# Nanobody substitutions against a heavy-metal-associated domain-containing protein

The target is a heavy-metal-associated domain-containing protein from Eubacteriales.

Target sequence: MNQVHYNVSGLINNPVKTQVKNVLEEIDGVQKVNIDLGRSTVEVHYNDPADDCSIRNAIEHVGCKVND

Starting nanobody, numbered sequentially along the chain: QVQLVETGGGLVQAGGSLRLSCAASGRTSSLKIYAWFRQAPGTEREFVALIKYDGTTEYADSVKGRFVISRDNDKNMAYLQMNSLKSEDTAIYYCGASVILRKRGLRRTEAYWYWGQGTQVTVSS

Predicted complex (target, then binder):
């Protein structure tokens, strides 16, 4: 089980949070998604075939930005 | 991030063969899936074939046994070998790809984030 924890710009409201959660949960291998609007963070627990690149790209596809 | 370019289309007699190529460039190392779709005039894009990162393939019933999809990860290429071509195979063929692999809906266009411009295949009698 792998995990990532990102600071994410653009998590401005519950509709965007839901949109990000939905796109991440569509990814094969994603097990758990935690989004904290107050801290602007996204935490993802995952296995293959999901990976860091896929998760980052999905967040950005919604229109958010992953800040390292 | 990823650009796709299809080549290999053309005019071919019924019963003949063509091989389509899809060249990927950019950040291609994370591509999880390629697919071929096709579109005849007045219709929606229809699924033809897909190939996952692990080599797993699926085909539309109308092409099964005649078409073979493959990929070469070292060259960032996907291919569609089309044999025993029929006039109903006439269409613009599109390569699609994605860096994510959805759990479901892999035969839908929404599963693919990157697309080429298409290549025309015309099958004449």
């Amino acid at each position: 089980m792998n995990q990532v924890h990102y600071n994410v710009s653009g998590l401005i409201n519950n509709p965007v949070k839901t949109q990000v959660k939905n796109v991440l949960e569509e990814i094969d291998g994603v097990q758990k998604v935690n989004i904290d609007l107050g801290r602007s963070t996204v935490e993802v627990h995952y296995n293959d075939p999901a990976d860091d690149c896929s998760i980052r790209n999905a967040i950005e596809h919604v229109g958010c930005k992953v800040n390292d | 991030q990823v650009q796709l370019v299809e080549t290999g289309g053309g005019l071919v007699q019924a019963g003949g063969s063509l091989r389509l190529s899809c060249a990927a460039s950019g950040r291609t190392s994370s591509l999880k899936i390629y697919a071929w779709f096709r579109q005849a005039p007045g219709t929606e894009r229809e699924f033809v074939a897909l190939i996952k990162y692990d080599g797993t393939t699926e085909y539309a019933d109308s092409v099964k046994g005649r078409f073979v999809i493959s990929r070469d990860n070292d060259k960032n290429m996907a291919y569609l070998q089309m044999n025993s071509l029929k006039s109903e195979d006439t269409a613009i063929y599109y390569c699609g790809a994605s860096v994510i692999l959805r759990k479901r809906g892999l035969r839908r266009t929404e599963a693919y984030w990157y697309w080429g411009q298409g290549t025309q295949v015309t099958v004449s009698s």

All structures and effects here come from comparing computer predictions, and none is measured.

Candidate 1. If K103G is introduced into the starting binder, our template until a candidate betters it, binding is predicted to weaken sharply. In the template, CDR3 residue K103 hydrogen-bonds to the backbone of target E25, pairs backbone to backbone with E26 and lies against I27 and D28. With glycine, the complex cannot be modelled reliably. Losing the side chain probably removes an anchor and loosens the loop.

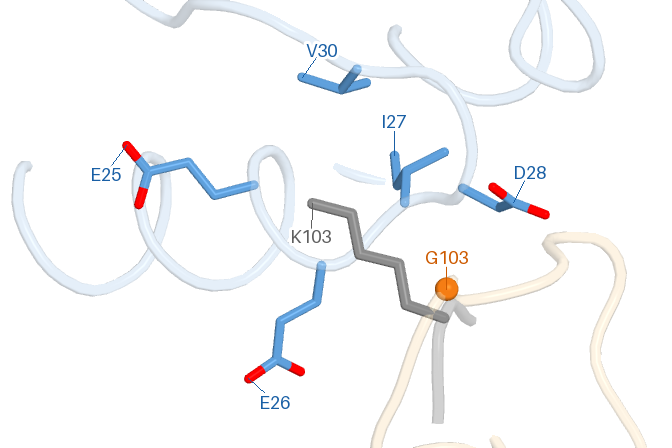
K103G beside target E25, E26, I27, D28 and V30, with the old side chain in gray, the new residue in orange and target residues in blue. Dashes in these pictures mark polar contacts in a single prediction; the discussion ignores those that don't recur across predictions.

Candidate 2. With the template as the baseline, K32S greatly lowers predicted affinity. K32, in CDR1, forms a salt bridge with target D51, whereas the short, neutral serine makes no lasting contact. Binder Y53 and L101 also lose touch with target P49, which suggests that the charge pair holds this whole side of the interface in place.

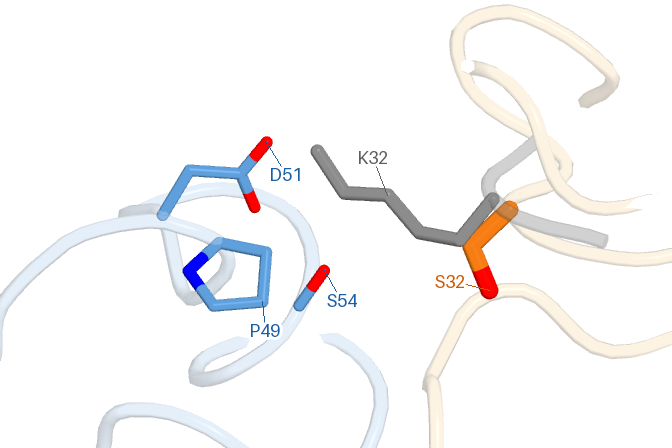
K32S with target P49, D51 and S54.

Candidate 3. Predicted affinity after L101K is much reduced. L101, in CDR3, makes a backbone-to-backbone hydrogen bond with target D28 and rests its side chain on P49. The lysine variant has no dependable binding arrangement. Although the target carries acidic groups nearby, this spot appears to suit a nonpolar side chain better than a flexible, charged one.

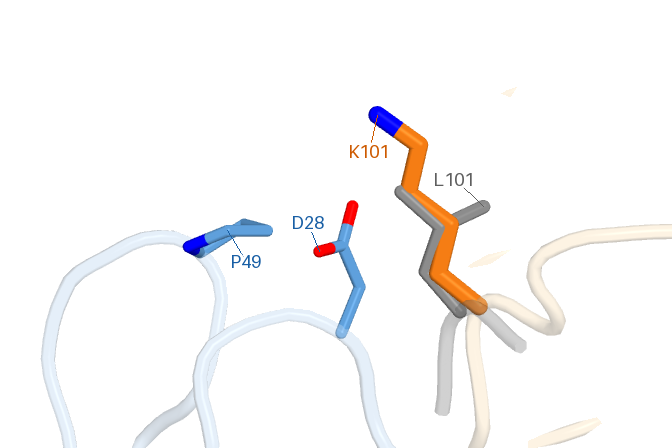
L101K with target D28 and P49.

Candidate 4. If Y53L is introduced, binding is expected to stay about the same. The CDR2 tyrosine leans on target P49, and leucine keeps no consistent contact in its place. An aromatic ring against proline is often favorable, but this one seems to be peripheral. The template is retained.

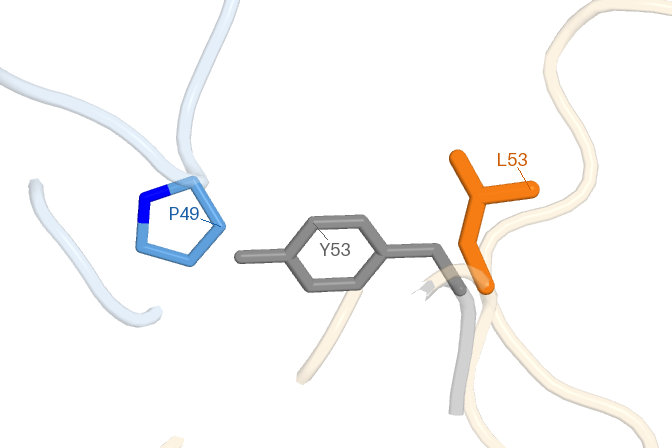
Y53L with target P49.

Candidate 5. Against the template, K103Y lowers predicted affinity. Tyrosine only grazes target E25, giving up the lysine's hydrogen bonds, and the binder shifts. Binder Q1 and R27 now reach target N57, and R27 also meets C53, but binder V99 leaves target S54 and N57, and binder I100 leaves target I27. A rigid ring seems a poor substitute for a slender, positive side chain that can reach backbone oxygens.

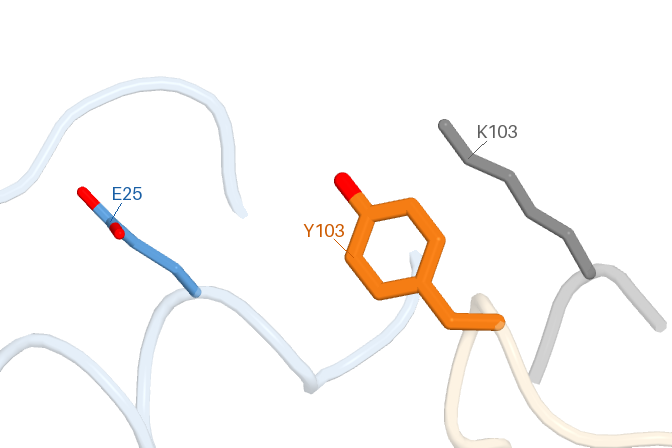
K103Y near target E25, with the old binder superimposed on the new pose.

Candidate 6. Computed affinity after V99S and I100V together is essentially unchanged. In CDR3, serine keeps the valine's contact with target N57 but lacks its backbone hydrogen bond to S54. At position 100, valine still touches target I27 and S54, so a smaller hydrophobic residue can apparently fill the role. The individual effects cannot be separated, and neither substitution is kept.

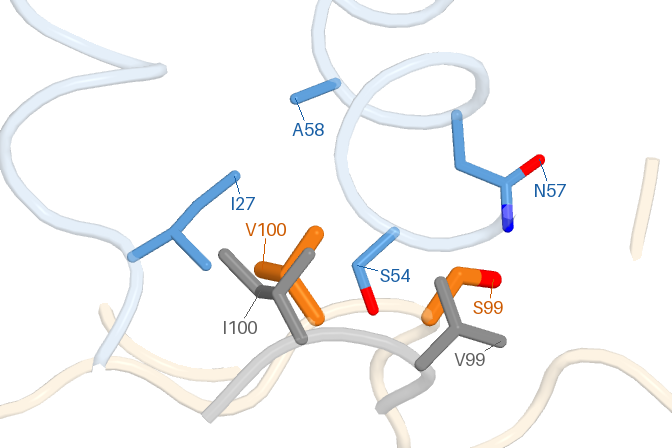
I100V and V99S with target I27, S54, N57 and A58.

Candidate 7. If L101R is introduced, binding is predicted to become far weaker. Where leucine contacts target D28 and P49, arginine leaves the binder without a trustworthy placement. Together with the lysine result, this suggests that proximity to an aspartate is not enough reason to add positive charge.

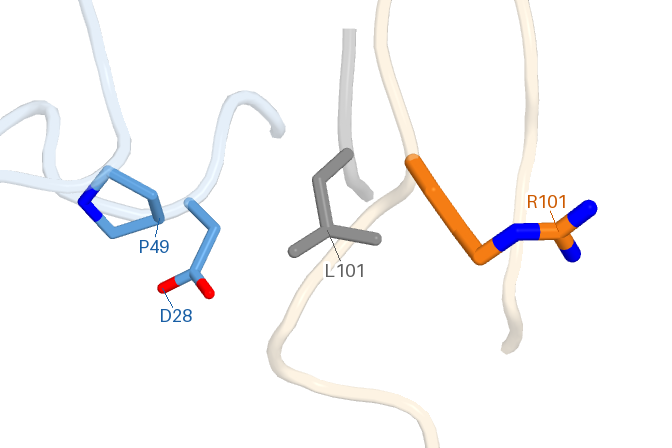
L101R with target D28 and P49.

Candidate 8. Relative to the template, V99L with W113L keeps predicted affinity near baseline. L99 still touches target N57 but loses the backbone bond to S54. W113, in CDR3, spans N57, A58 and H61 on a target helix, while L113 reaches only H61. Binder I100 picks up N57 and A58, and binder R102 settles against target E26, which may compensate for the lost ring. The pair is not adopted.

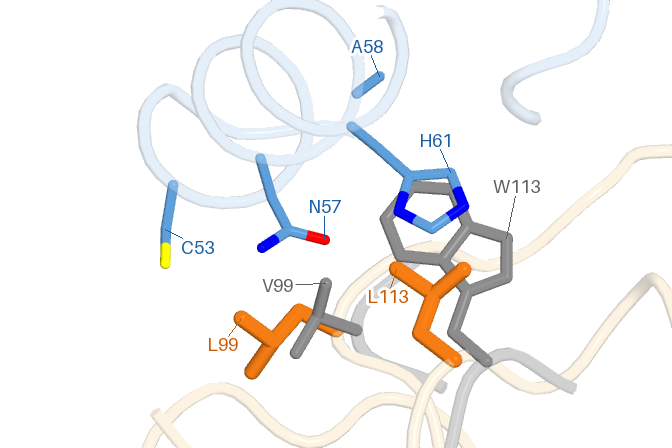
W113L and V99L with target C53, N57, A58 and H61.

Candidate 9. Modelled affinity after L101G is greatly reduced. Glycine could in principle keep the backbone bond to target D28, yet no credible complex emerges. Unwanted charge therefore cannot be the whole story at position 101. The leucine side chain probably also supports the loop shape that presents this backbone to the target.

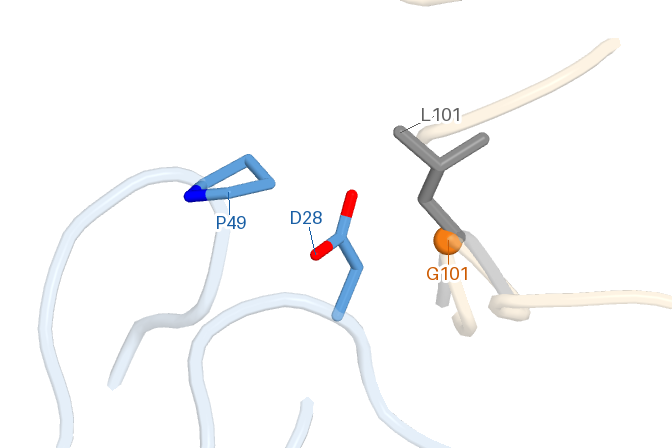
L101G with target D28 and P49.

Candidate 10. If I100L and L101P are introduced together, binding is expected to weaken severely. Locally, little looks amiss: L100 keeps target I27 and S54 and adds A58, while P101 keeps D28 and P49 and adds I27. Elsewhere, binder V99 loses its bond to target S54, and binder W113 loses target A58. Candidate 8 tolerates both losses, so the contacts do not explain the size of the drop. Loop strain from proline is possible, but neither substitution is tested alone.

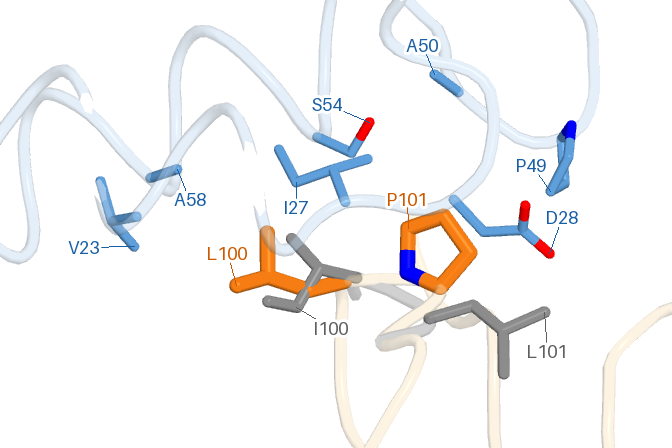
L101P and I100L with target V23, I27, D28, P49, A50, S54 and A58.

Candidate 11. Compared with the template, L31F with K103R raises predicted affinity. Position 31, in CDR1, has no persistent target contact as either residue. R103 preserves the lysine's contacts and adds hydrogen bonds to the backbone of target I27 and V30, as its broad guanidinium group can donate to several carbonyls at once. That is a plausible source of the gain, but an indirect effect of F31 cannot be excluded. Both substitutions enter the template.

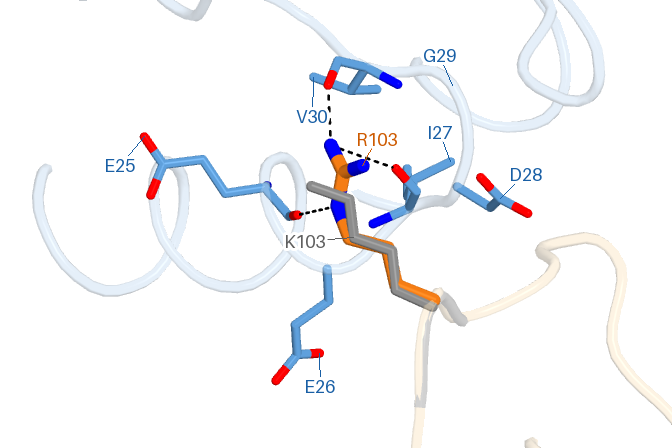
K103R with target E25, E26, I27, D28, G29 and V30.

Candidate 12. Predicted affinity after V99S alone is improved. Serine stays against target N57 and gives up the backbone bond to S54. Binder R102 gains contact with target E26, while binder K32 and Y53 lose a backbone hydrogen bond and a side-chain contact, respectively, with target P49. These changes do not clearly account for the gain. The same substitution is part of a neutral pair in candidate 6, so its value may depend on the surrounding sequence. S99 joins the template.

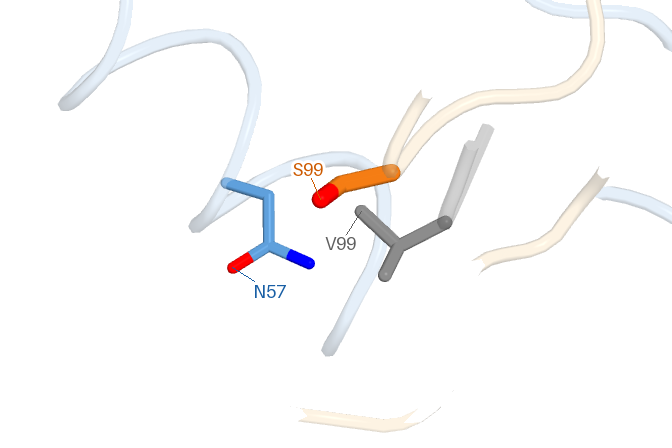
V99S with target N57.

Candidate 13. If R102P is introduced, binding is predicted to improve. The CDR3 arginine lies against target E26 and forms a salt bridge with it, whereas proline merely brushes E26 and D28. Binder S99 also gains a backbone hydrogen bond to target N57. Proline may stiffen the loop between L101 and R103 in a useful shape, outweighing the lost charge pair. This candidate becomes the template.

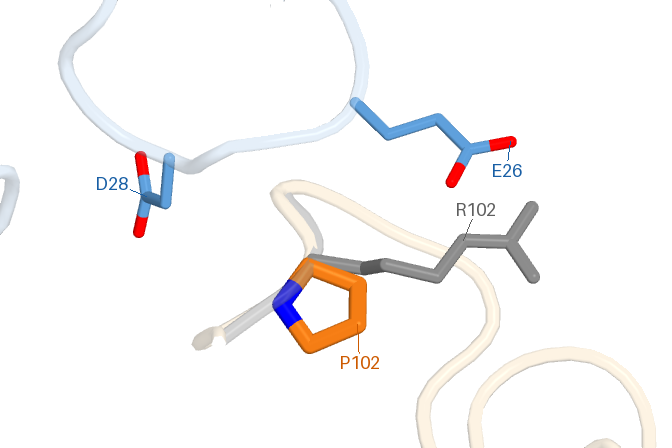
R102P with target E26 and D28.

Candidate 14. Starting from that template, R103G with Y114F sharply lowers predicted affinity. R103 bonds to the backbone of target E25, E26, I27 and V30, while Y114 in CDR3 only skims target H61. The variant gives no reliable complex. Y114F is not tested separately, but glycine at 103 is the likelier cause, since it has the same effect alone in candidate 1.

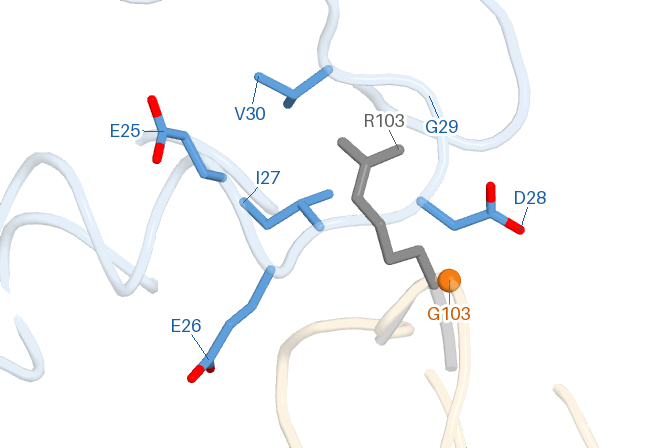
R103G with target E25, E26, I27, D28, G29 and V30, the variant superimposed on the earlier design's pose.

Candidate 15. Expected affinity after L101I is about unchanged. Isoleucine retains the backbone bond to target D28 but loses the contact with P49. Taken with the other variants here, this suggests that a branched hydrophobic side chain of about this size matters more than touching P49 itself. The template keeps L101.

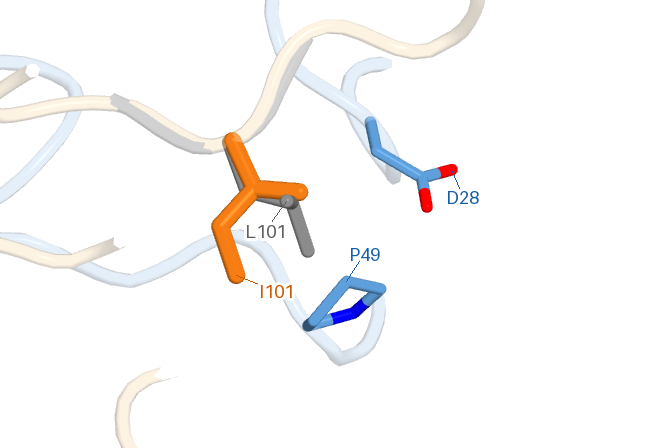
L101I with target D28 and P49.

Candidate 16. If S99A and R103K are introduced together, binding is predicted to hold roughly steady. A99 remains against target N57 without the backbone hydrogen bond. K103 keeps target E25, E26 and D28 but loses the arginine's bonds to I27 and V30. Those extra bonds appear dispensable in this background, which cautions against crediting arginine alone for candidate 11. The template stands.

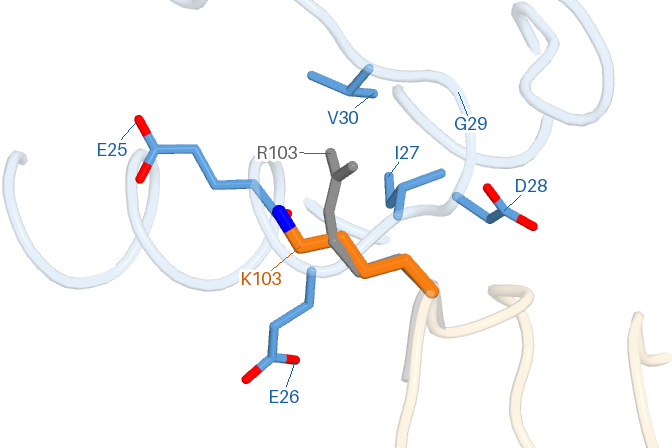
R103K with target E25, E26, I27, D28, G29 and V30.

Candidate 17. With the template as the baseline, W113Q lowers predicted affinity by a wide margin. Tryptophan covers target N57, A58 and H61, and with glutamine the binder finds no convincing position. Since leucine is tolerated alongside V99L in candidate 8, this stretch of helix seems to need nonpolar cover more than an aromatic ring specifically.

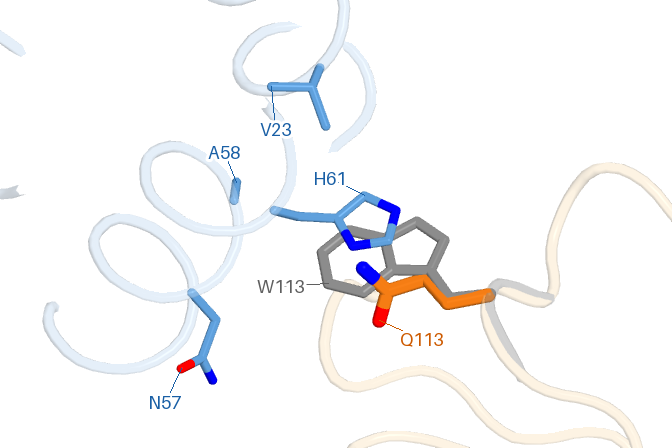
W113Q with target V23, N57, A58 and H61, the variant superimposed on the earlier design's pose.

The best design overall is candidate 13, which carries L31F, V99S, R102P and K103R. Its interface is modelled with confidence, and its predicted binding is far better than that of the starting nanobody.

Final sequence: QVQLVETGGGLVQAGGSLRLSCAASGRTSSFKIYAWFRQAPGTEREFVALIKYDGTTEYADSVKGRFVISRDNDKNMAYLQMNSLKSEDTAIYYCGASSILPRRGLRRTEAYWYWGQGTQVTVSS

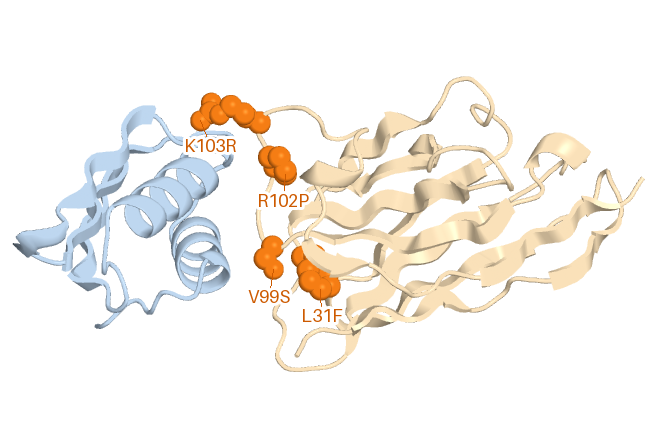
The final complex, with the target in pale blue, the binder in pale orange and side chains that differ from the start as orange spheres.

The predictions favor a binder whose CDR3 pairs with the target backbone from E25 to V30 and covers the helix from S54 to H61. Binder position 103 calls for a long, positive hydrogen-bond donor, arginine or lysine, and position 101 for leucine or isoleucine, with its backbone bonded to target D28. Binder K32 should keep its salt bridge to target D51. Hydrophobic side chains suit position 100, against target I27 and S54, and position 113, where tryptophan spans target N57, A58 and H61.

Around these anchors, the predictions favor serine at binder position 99 and proline at 102, while the Y53 contact appears expendable and the contribution of F31 is unresolved. They disfavor glycine or tyrosine at 103, glycine or positive charge at 101, the I100L and L101P pair, serine at 32 and glutamine at 113.